A tyrosine sits midway along a helix of MobC, the plasmid mobilization relaxosome protein of Pedobacter agri, with leucines and an isoleucine nearby and polar and charged residues on either side. This surface is the target of a 78-residue minibinder.

Target sequence, possibly one domain of the protein: MRYRGRPPLVSGKRIKKIDVRFTEEEFDLILAMEKASGMKKADLIRKKVLSEGERMVIDSKLMMNNLDVIGLELSRAGNNINQLARYANILNQDGLLSGVLVDRLLLELRKYNKIKMNLERLMRKLIRLLGS

Starting binder: MKYEEAFERYVENPESKELFEEVRREAREAMPEYLSEEAVEMGIGDIDRAYEAGDVKQVENSLSITLEPIRAVEKARQ

A model of the two together, with the target as the first chain:
Amino acid sequence: MRYRGRPPLVSGKRIKKIDVRFTEEEFDLILAMEKASGMKKADLIRKKVLSEGERMVIDSKLMMNNLDVIGLELSRAGNNINQLARYANILNQDGLLSGVLVDRLLLELRKYNKIKMNLERLMRKLIRLLGS
Amino acid sequence: MKYEEAFERYVENPESKELFEEVRREAREAMPEYLSEEAVEMGIGDIDRAYEAGDVKQVENSLSITLEPIRAVEKARQ
Repeated sequence: MRYRGRPPLVSGKRIKKIDVRFTEEEFDLILAMEKASGMKKADLIRKKVLSEGERMVIDSKLMMNNLDVIGLELSRAGNNINQLARYANILNQDGLLSGVLVDRLLLELRKYNKIKMNLERLMRKLIRLLGS
Repeated sequence: MKYEEAFERYVENPESKELFEEVRREAREAMPEYLSEEAVEMGIGDIDRAYEAGDVKQVENSLSITLEPIRAVEKARQ
């Protein structure tokens, strides 16, 4: 028996190319990564883009879902603050303003600040994901 | 409190306009006579807008924001 062909051709043959330009600073970063990793530039780019690209798509979808949740929470806290402010104005005009209303407003402001901090953290994560 | 009981029924079937109308009616009934018409309509309007937005949690928030300060005012007037 003398069958000695290559393994059957798989569907992953690399026949497509993309031309990309880099600034000098960007290219220096690529050279540093090549040196640190021992990988050729093409292999490094494929690995980072294809593995990170799939993770980026999944992470971006999770990020959008998280943004929707945070957006809903932010909208609710904002509505509560607006309702409290309007109601406080009306009750104050009638001589009925109370410390309970002020305390509730402070609580809603603290909630709003927590939600804002969570949004900032998520935005920083998204920026790192897109710029890494 | 009657509006809280109505809200509990409404939460079980939030698509029911009839159950929301019970919440609205009981909330209005809980407002004392010394509140100006403007205060009553502001509070009820906020509750209505939360329902129209389809947000059950916001209906709960609007109820508490409207009615809890009134209870505190009633205590202070005692």

All structures and binding outcomes here are computed, and none has been measured.

The binder starts with its helices 3 and 4 against the target, where binder M42 and T66 meet that tyrosine, Y87. Every mutation is in the binder, and each variant is compared with the reference, the best design so far.

## R49K and S64T

Imagine a variant that differs from the starting binder only by R49K and S64T. How would its affinity compare? It is predicted to be higher, and both mutations enter the reference.

Binder R49, on helix 3, sits near the like charge of target R86, whereas K49 makes no lasting contact. On helix 4, T64 keeps the hydrogen bond that S64 makes to target R104. Less repulsion may help, but neither mutation is tested alone.

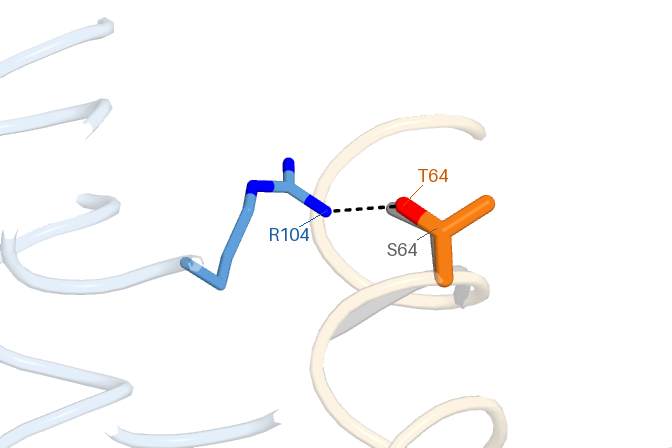
S64T beside target R104, with the old side chain gray, the new one orange and target residues blue. Only one of the repeated predictions is pictured each time, with dashes for its possible hydrogen bonds; the discussion ignores those that don't recur across predictions.

## T66V

Can the T66V variant out-bind the reference? No, it is predicted to fall far short.

Binder T66, on helix 4, lies against target Y87 and hydrogen-bonds to it through the backbone. Valine is similar in size but has no hydroxyl. The variant cannot be placed reliably on the target, and the old contacts do not explain so large a loss.

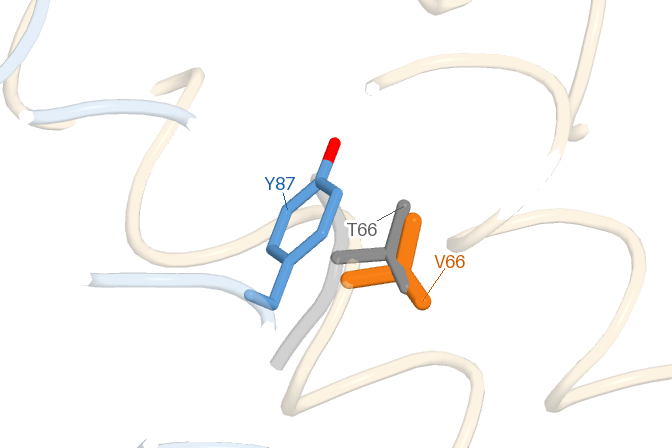
T66V with target Y87.

## Q58Y

Should Q58Y go into an affinity-maturation round? No, it is expected to undermine binding severely.

Binder Q58, early in helix 4, rests against target R76 and hydrogen-bonds to target N80. A rigid aromatic ring may fit this polar patch less well than a flexible amide, though the variant yields no dependable structure to check.

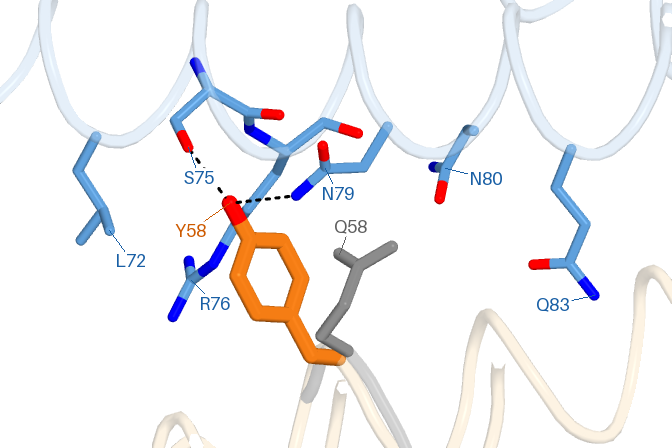
Q58Y with target L72, S75, R76, N79, N80 and Q83.

## A39V

If A39V were made, would binding suffer? Yes, heavily, according to the prediction.

Binder A39, on helix 3, only grazes target Y87, I90 and L91. Those hydrophobic neighbours might seem to invite valine, but the variant's placement becomes uncertain. There may be little spare room, and a branched valine also suits a helix less well than alanine.

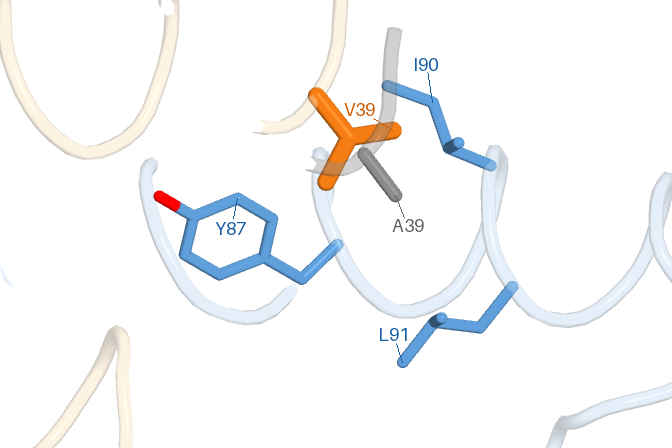
A39V with target Y87, I90 and L91.

## E68G

What does E68G do to binding? It strongly disfavours it in the model.

Binder E68, on helix 4, makes only light contact with target V100 and R104 in this reference. Glycine removes a negative charge near that arginine and may loosen the helix. With no trustworthy model of the complex, either could be the cause.

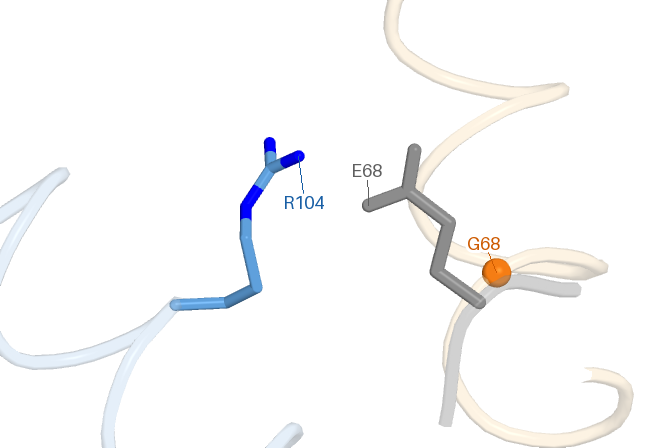
E68G with target R104.

## K57G and Q58N

Does pairing K57G with Q58N favour binding or disfavour it? The pair is predicted to disfavour it greatly.

Both binder residues lie against target R76 at the start of helix 4, and Q58 also hydrogen-bonds to target N80. Deleting one side chain and shortening the other could strip away these contacts. The variant settles on no clear binding position, and the two effects cannot be separated.

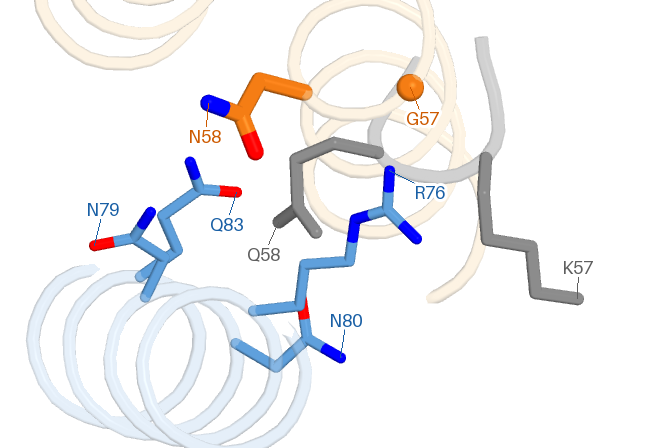
K57G and Q58N with target R76, N79, N80 and Q83.

## P69V

How would affinity compare with P69V as the only change? It is predicted to be higher, so P69V is carried forward.

Binder P69, within helix 4, contacts target L101, and valine reaches both L101 and Y87. Binder I65 also gains contact with target Y87, while binder E68 forms a salt bridge with target R104. In exchange, binder T64 and I65 let go of R104, and binder S36 loses its hydrogen bond to target D94. Better hydrophobic packing, and the return of a backbone NH to the helix, plausibly outweigh these losses.

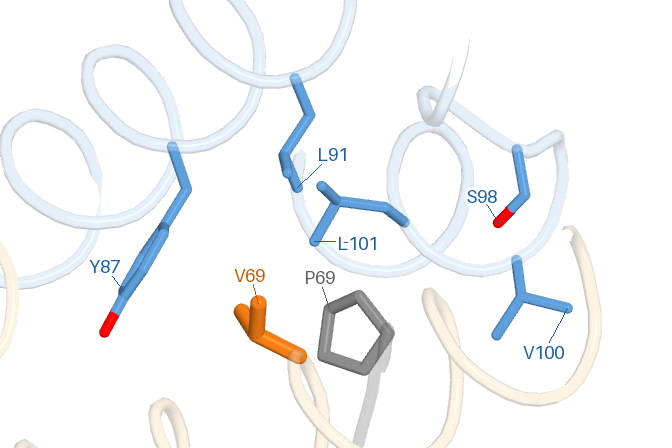
P69V with target Y87, L91, S98, V100 and L101.

## S62R

Can S62R out-bind the reference? No, its computed binding is far weaker.

Binder S62, on helix 4, hydrogen-bonds to target Q83. Arginine also bonds to Q83 and extends to the backbone of target N79, and binder K75 picks up target V100. However, binder D46 loses contact with target Q83, and binder Q58 with target R76 and N80. The long side chain seems to make its contacts at its neighbours' expense.

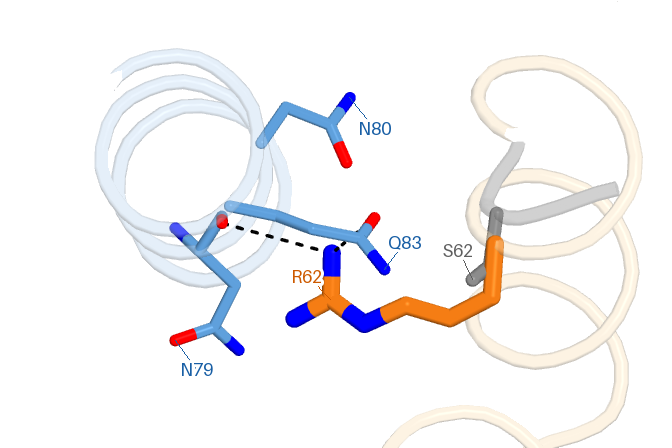
S62R with target N79, N80 and Q83.

## G43V

Is G43V worth taking into affinity maturation? No, it is predicted to do serious harm.

Binder G43, on helix 3, just brushes target Y87, while valine brushes target Q83 instead. Binder T66 gains a hydrogen bond to Y87, but binder D46 no longer rests on Q83. Glycine may allow a close approach that valine prevents, though these small shifts hardly explain the size of the loss.

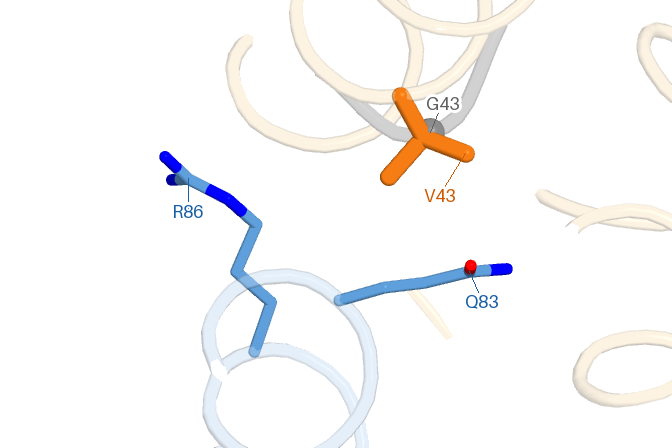
G43V with target Q83 and R86, the old binder laid onto the new pose.

## D55G and E68D

Would binding suffer with D55G and E68D together? Yes, it is expected to suffer badly.

Binder D55, in the loop before helix 4, forms a salt bridge with target R76 that glycine cannot replace. Nearby, binder Q58 loses target R76 and N80. Binder D68 keeps the salt bridge to target R104 but not the packing of E68. More is lost around R76, although this variant alone cannot assign the cause.

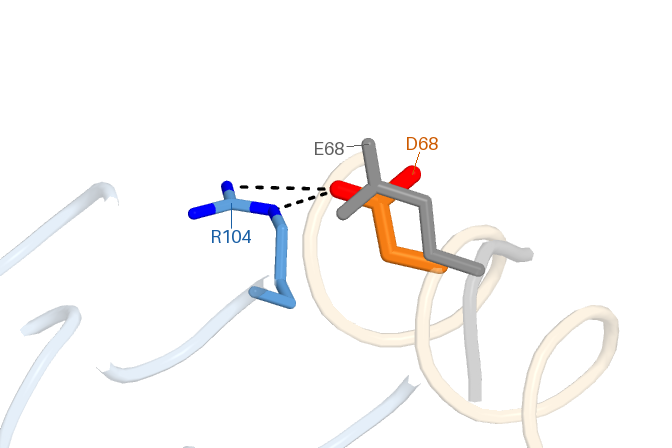
E68D with target R104.

## V69L and A76N

What is the effect of V69L combined with A76N? Binding is strongly disfavoured in the prediction.

Leucine at binder position 69 keeps target Y87 but trades L101 for L91, which binder V73 stops touching. Further along helix 4, binder A76 skims target L96 and S98, whereas asparagine lies against L96 and hydrogen-bonds to its backbone. The larger leucine may upset the packing, but either mutation could be responsible.

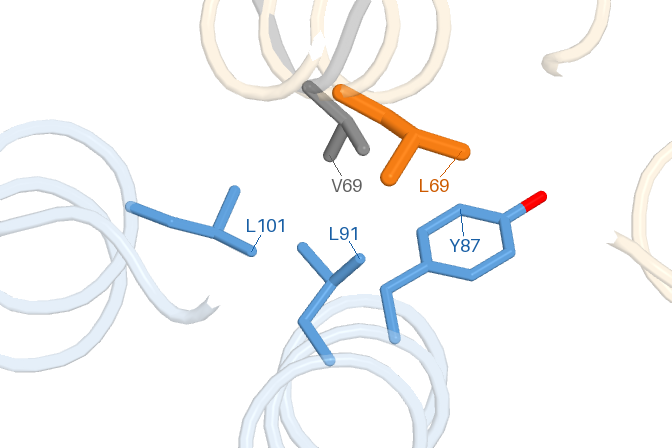
V69L with target Y87, L91 and L101.

## S62A

Does S62A favour binding or disfavour it? It favours predicted binding and joins the reference.

Alanine gives up the serine's side-chain hydrogen bond to target Q83 but keeps the backbone one. Binder S36 regains its bond to target D94, and binder Q58 moves from target R76 and N80 to bond with N79. Taken with S62R, this suggests that a small, helix-friendly residue matters more here than an extra hydrogen bond.

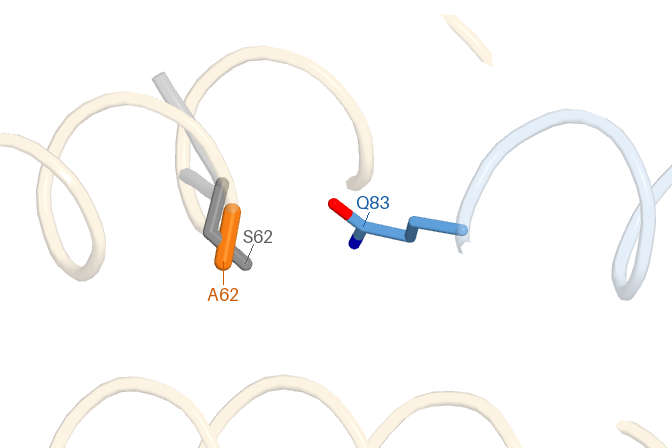
S62A with target Q83.

## A39R and D55S

Picture the reference with A39R and D55S. How would its affinity compare? It is predicted to be much lower.

Binder A39 now sits against target I90, and binder D55 pairs with target R76. One mutation puts a long, charged side chain into a hydrophobic contact, and the other removes the salt bridge's negative partner. No reliable complex emerges to show which matters more.

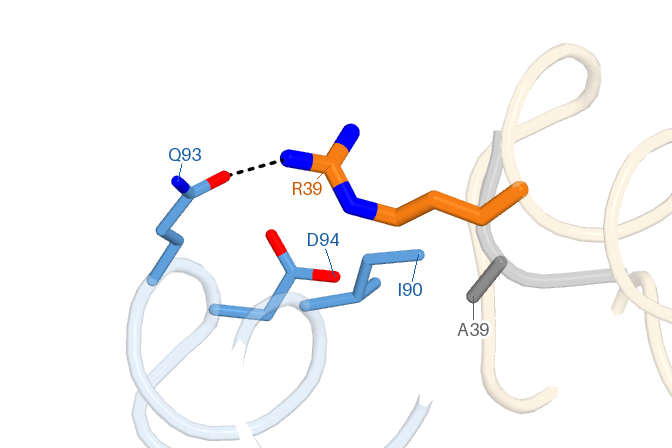
A39R with target I90, Q93 and D94.

## L35Q

Can the L35Q variant beat the reference? No, it falls short in the model.

Binder L35, in the loop before helix 3, lightly touches target L91 and L96. Glutamine holds no stable contact, and neighbouring binder Y34 loses L96 too. Even a marginal hydrophobic contact may help keep this loop in place.

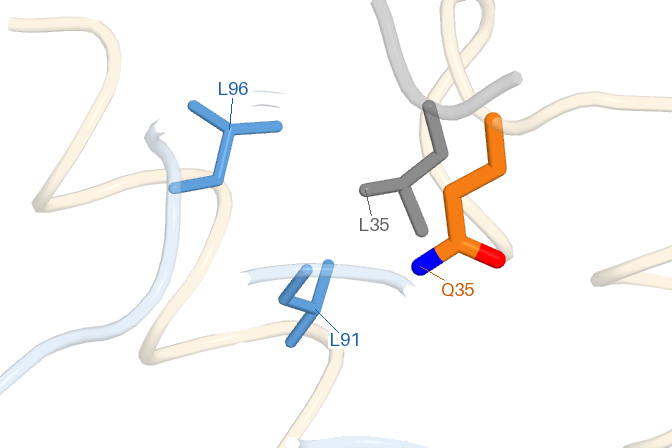
L35Q with target L91 and L96.

## E38I

Should E38I be included in affinity maturation? No, it is expected to weaken binding sharply.

Binder E38, on helix 3, leans on target I90. Isoleucine looks like a natural partner, yet the variant cannot be positioned with confidence. Glutamate may suit this spot by offering carbons to I90 while its charge stays in water, but the contacts do not settle the matter.

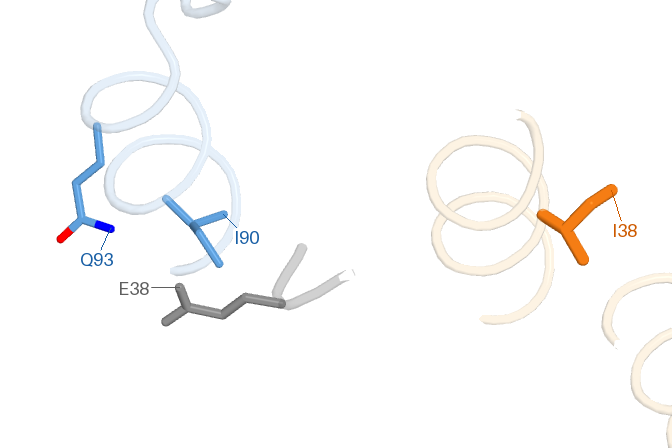
E38I with target I90 and Q93, the variant laid onto the earlier design's pose.

## E38G and A39L

If E38G and A39L were made, would binding suffer? Yes, the computed loss is large.

Both binder residues contact target I90 in the reference. Glycine gives up that contact, while leucine spreads across target Y87, I90 and L91, and binder S36 loses its bond to target D94. The effects are entangled, but every variant with a larger residue at 39 fares poorly, consistent with a tight space.

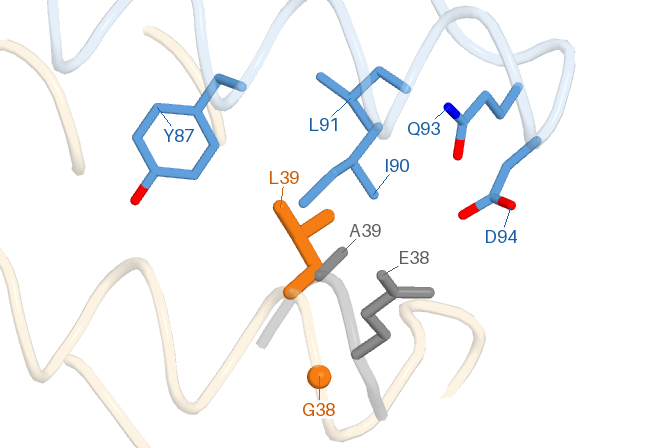
E38G and A39L with target Y87, I90, L91, Q93 and D94.

## S36V

How does S36V bear on binding? It is predicted to disfavour it strongly.

Binder S36, in the loop leading into helix 3, hydrogen-bonds to target D94. Valine has no hydroxyl to offer, and the variant's position is unresolved. Since P69V is favoured despite losing this bond, valine's bulk or its effect on the loop may also count.

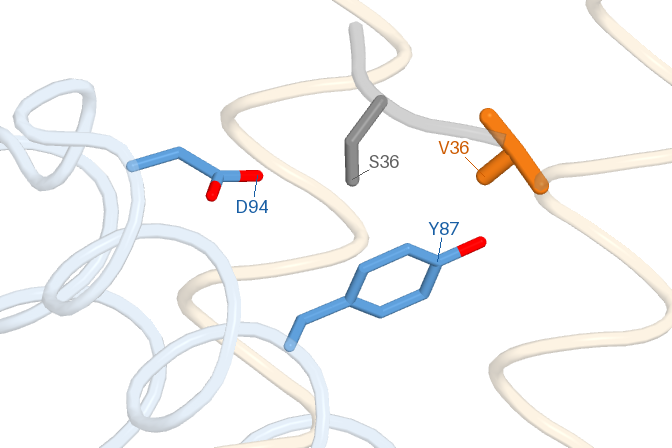
S36V with target Y87 and D94, the variant laid onto the earlier design's pose.

## E68D

Does E68D alone favour binding or disfavour it? Neither, it seems: predicted binding is about the same, and the reference keeps E68.

Binder D68, like E68, lies against target R104 and forms a salt bridge with it. Charge appears to matter more than length. This points to D55G as the likelier problem in the earlier pair, although the reference has since gained S62A.

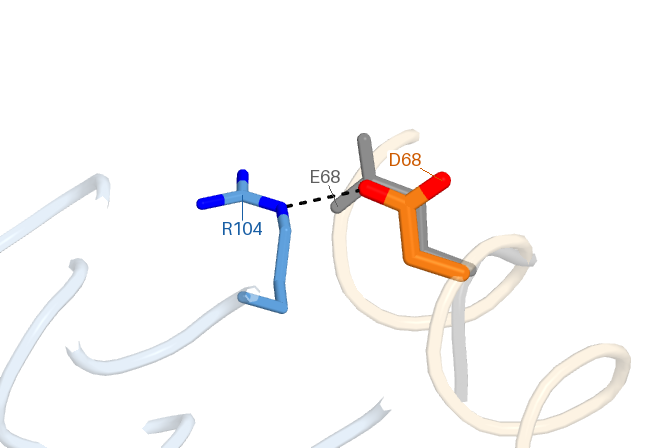
E68D with target R104.

## D46P and A76R

How would affinity compare with D46P and A76R? It is predicted to be lower.

On binder helix 3, proline keeps D46's contact with target Q83 but loses the salt bridge to R86. Binder A76 only skims target S98, whereas arginine reaches target L96 and bonds to the backbone of G95. Binder M31 and G43 gain contacts with target Y87, and binder Y34 with D94, while binder S36, E38 and M42 lose D94, I90 and Y87 respectively. Proline may distort the helix, but neither mutation is isolated.

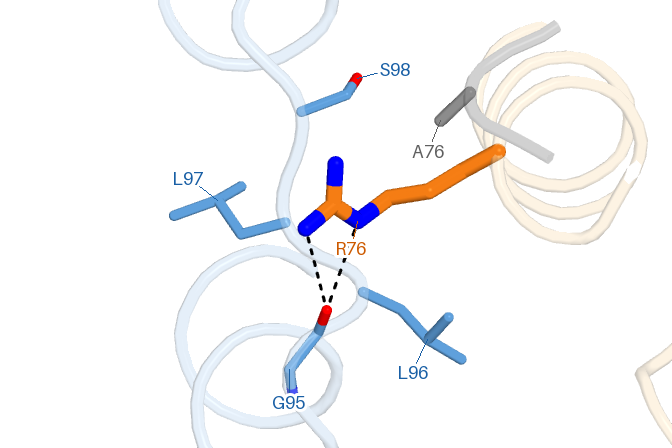
A76R with target G95, L96, L97 and S98.

## What this target wants

The best design carries R49K, S64T, P69V and S62A. It is predicted to bind far better than the starting binder, with a confidently modelled interface.

Final binder: MKYEEAFERYVENPESKELFEEVRREAREAMPEYLSEEAVEMGIGDIDKAYEAGDVKQVENALTITLEVIRAVEKARQ

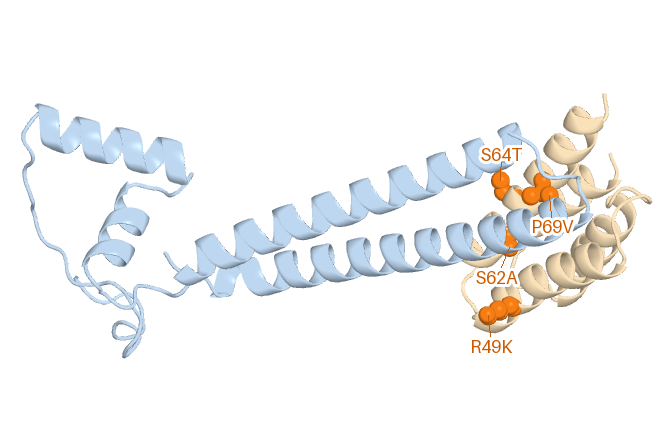
The final complex, with the target pale blue, the binder pale orange and the side chains that differ from the start as orange spheres.

The predictions favour a closely fitted hydrophobic centre. Binder M42, I65 and V69 gather around target Y87, binder E38 and A39 meet target I90, and binder Y34, A72 and V73 cover target L96, V100 and L91 respectively. Valine is preferred to proline at binder position 69, and binder positions 39, 43 and 62 do best when small.

Around that centre, the predictions favour acidic partners for the target's arginines: binder D55 for R76, D46 for R86, and glutamate or aspartate at 68 for R104. The evidence for D55 and D46 comes only from paired mutations. The models also favour keeping binder S36 beside target D94, Q58 near target N79 and N80, T66 by target Y87, and a hydrophobic L35.

They argue against adding bulk at the small positions, removing those acidic side chains, or swapping polar interface residues for hydrophobic ones. A new contact is no guarantee of stronger predicted binding, especially when neighbouring residues lose theirs.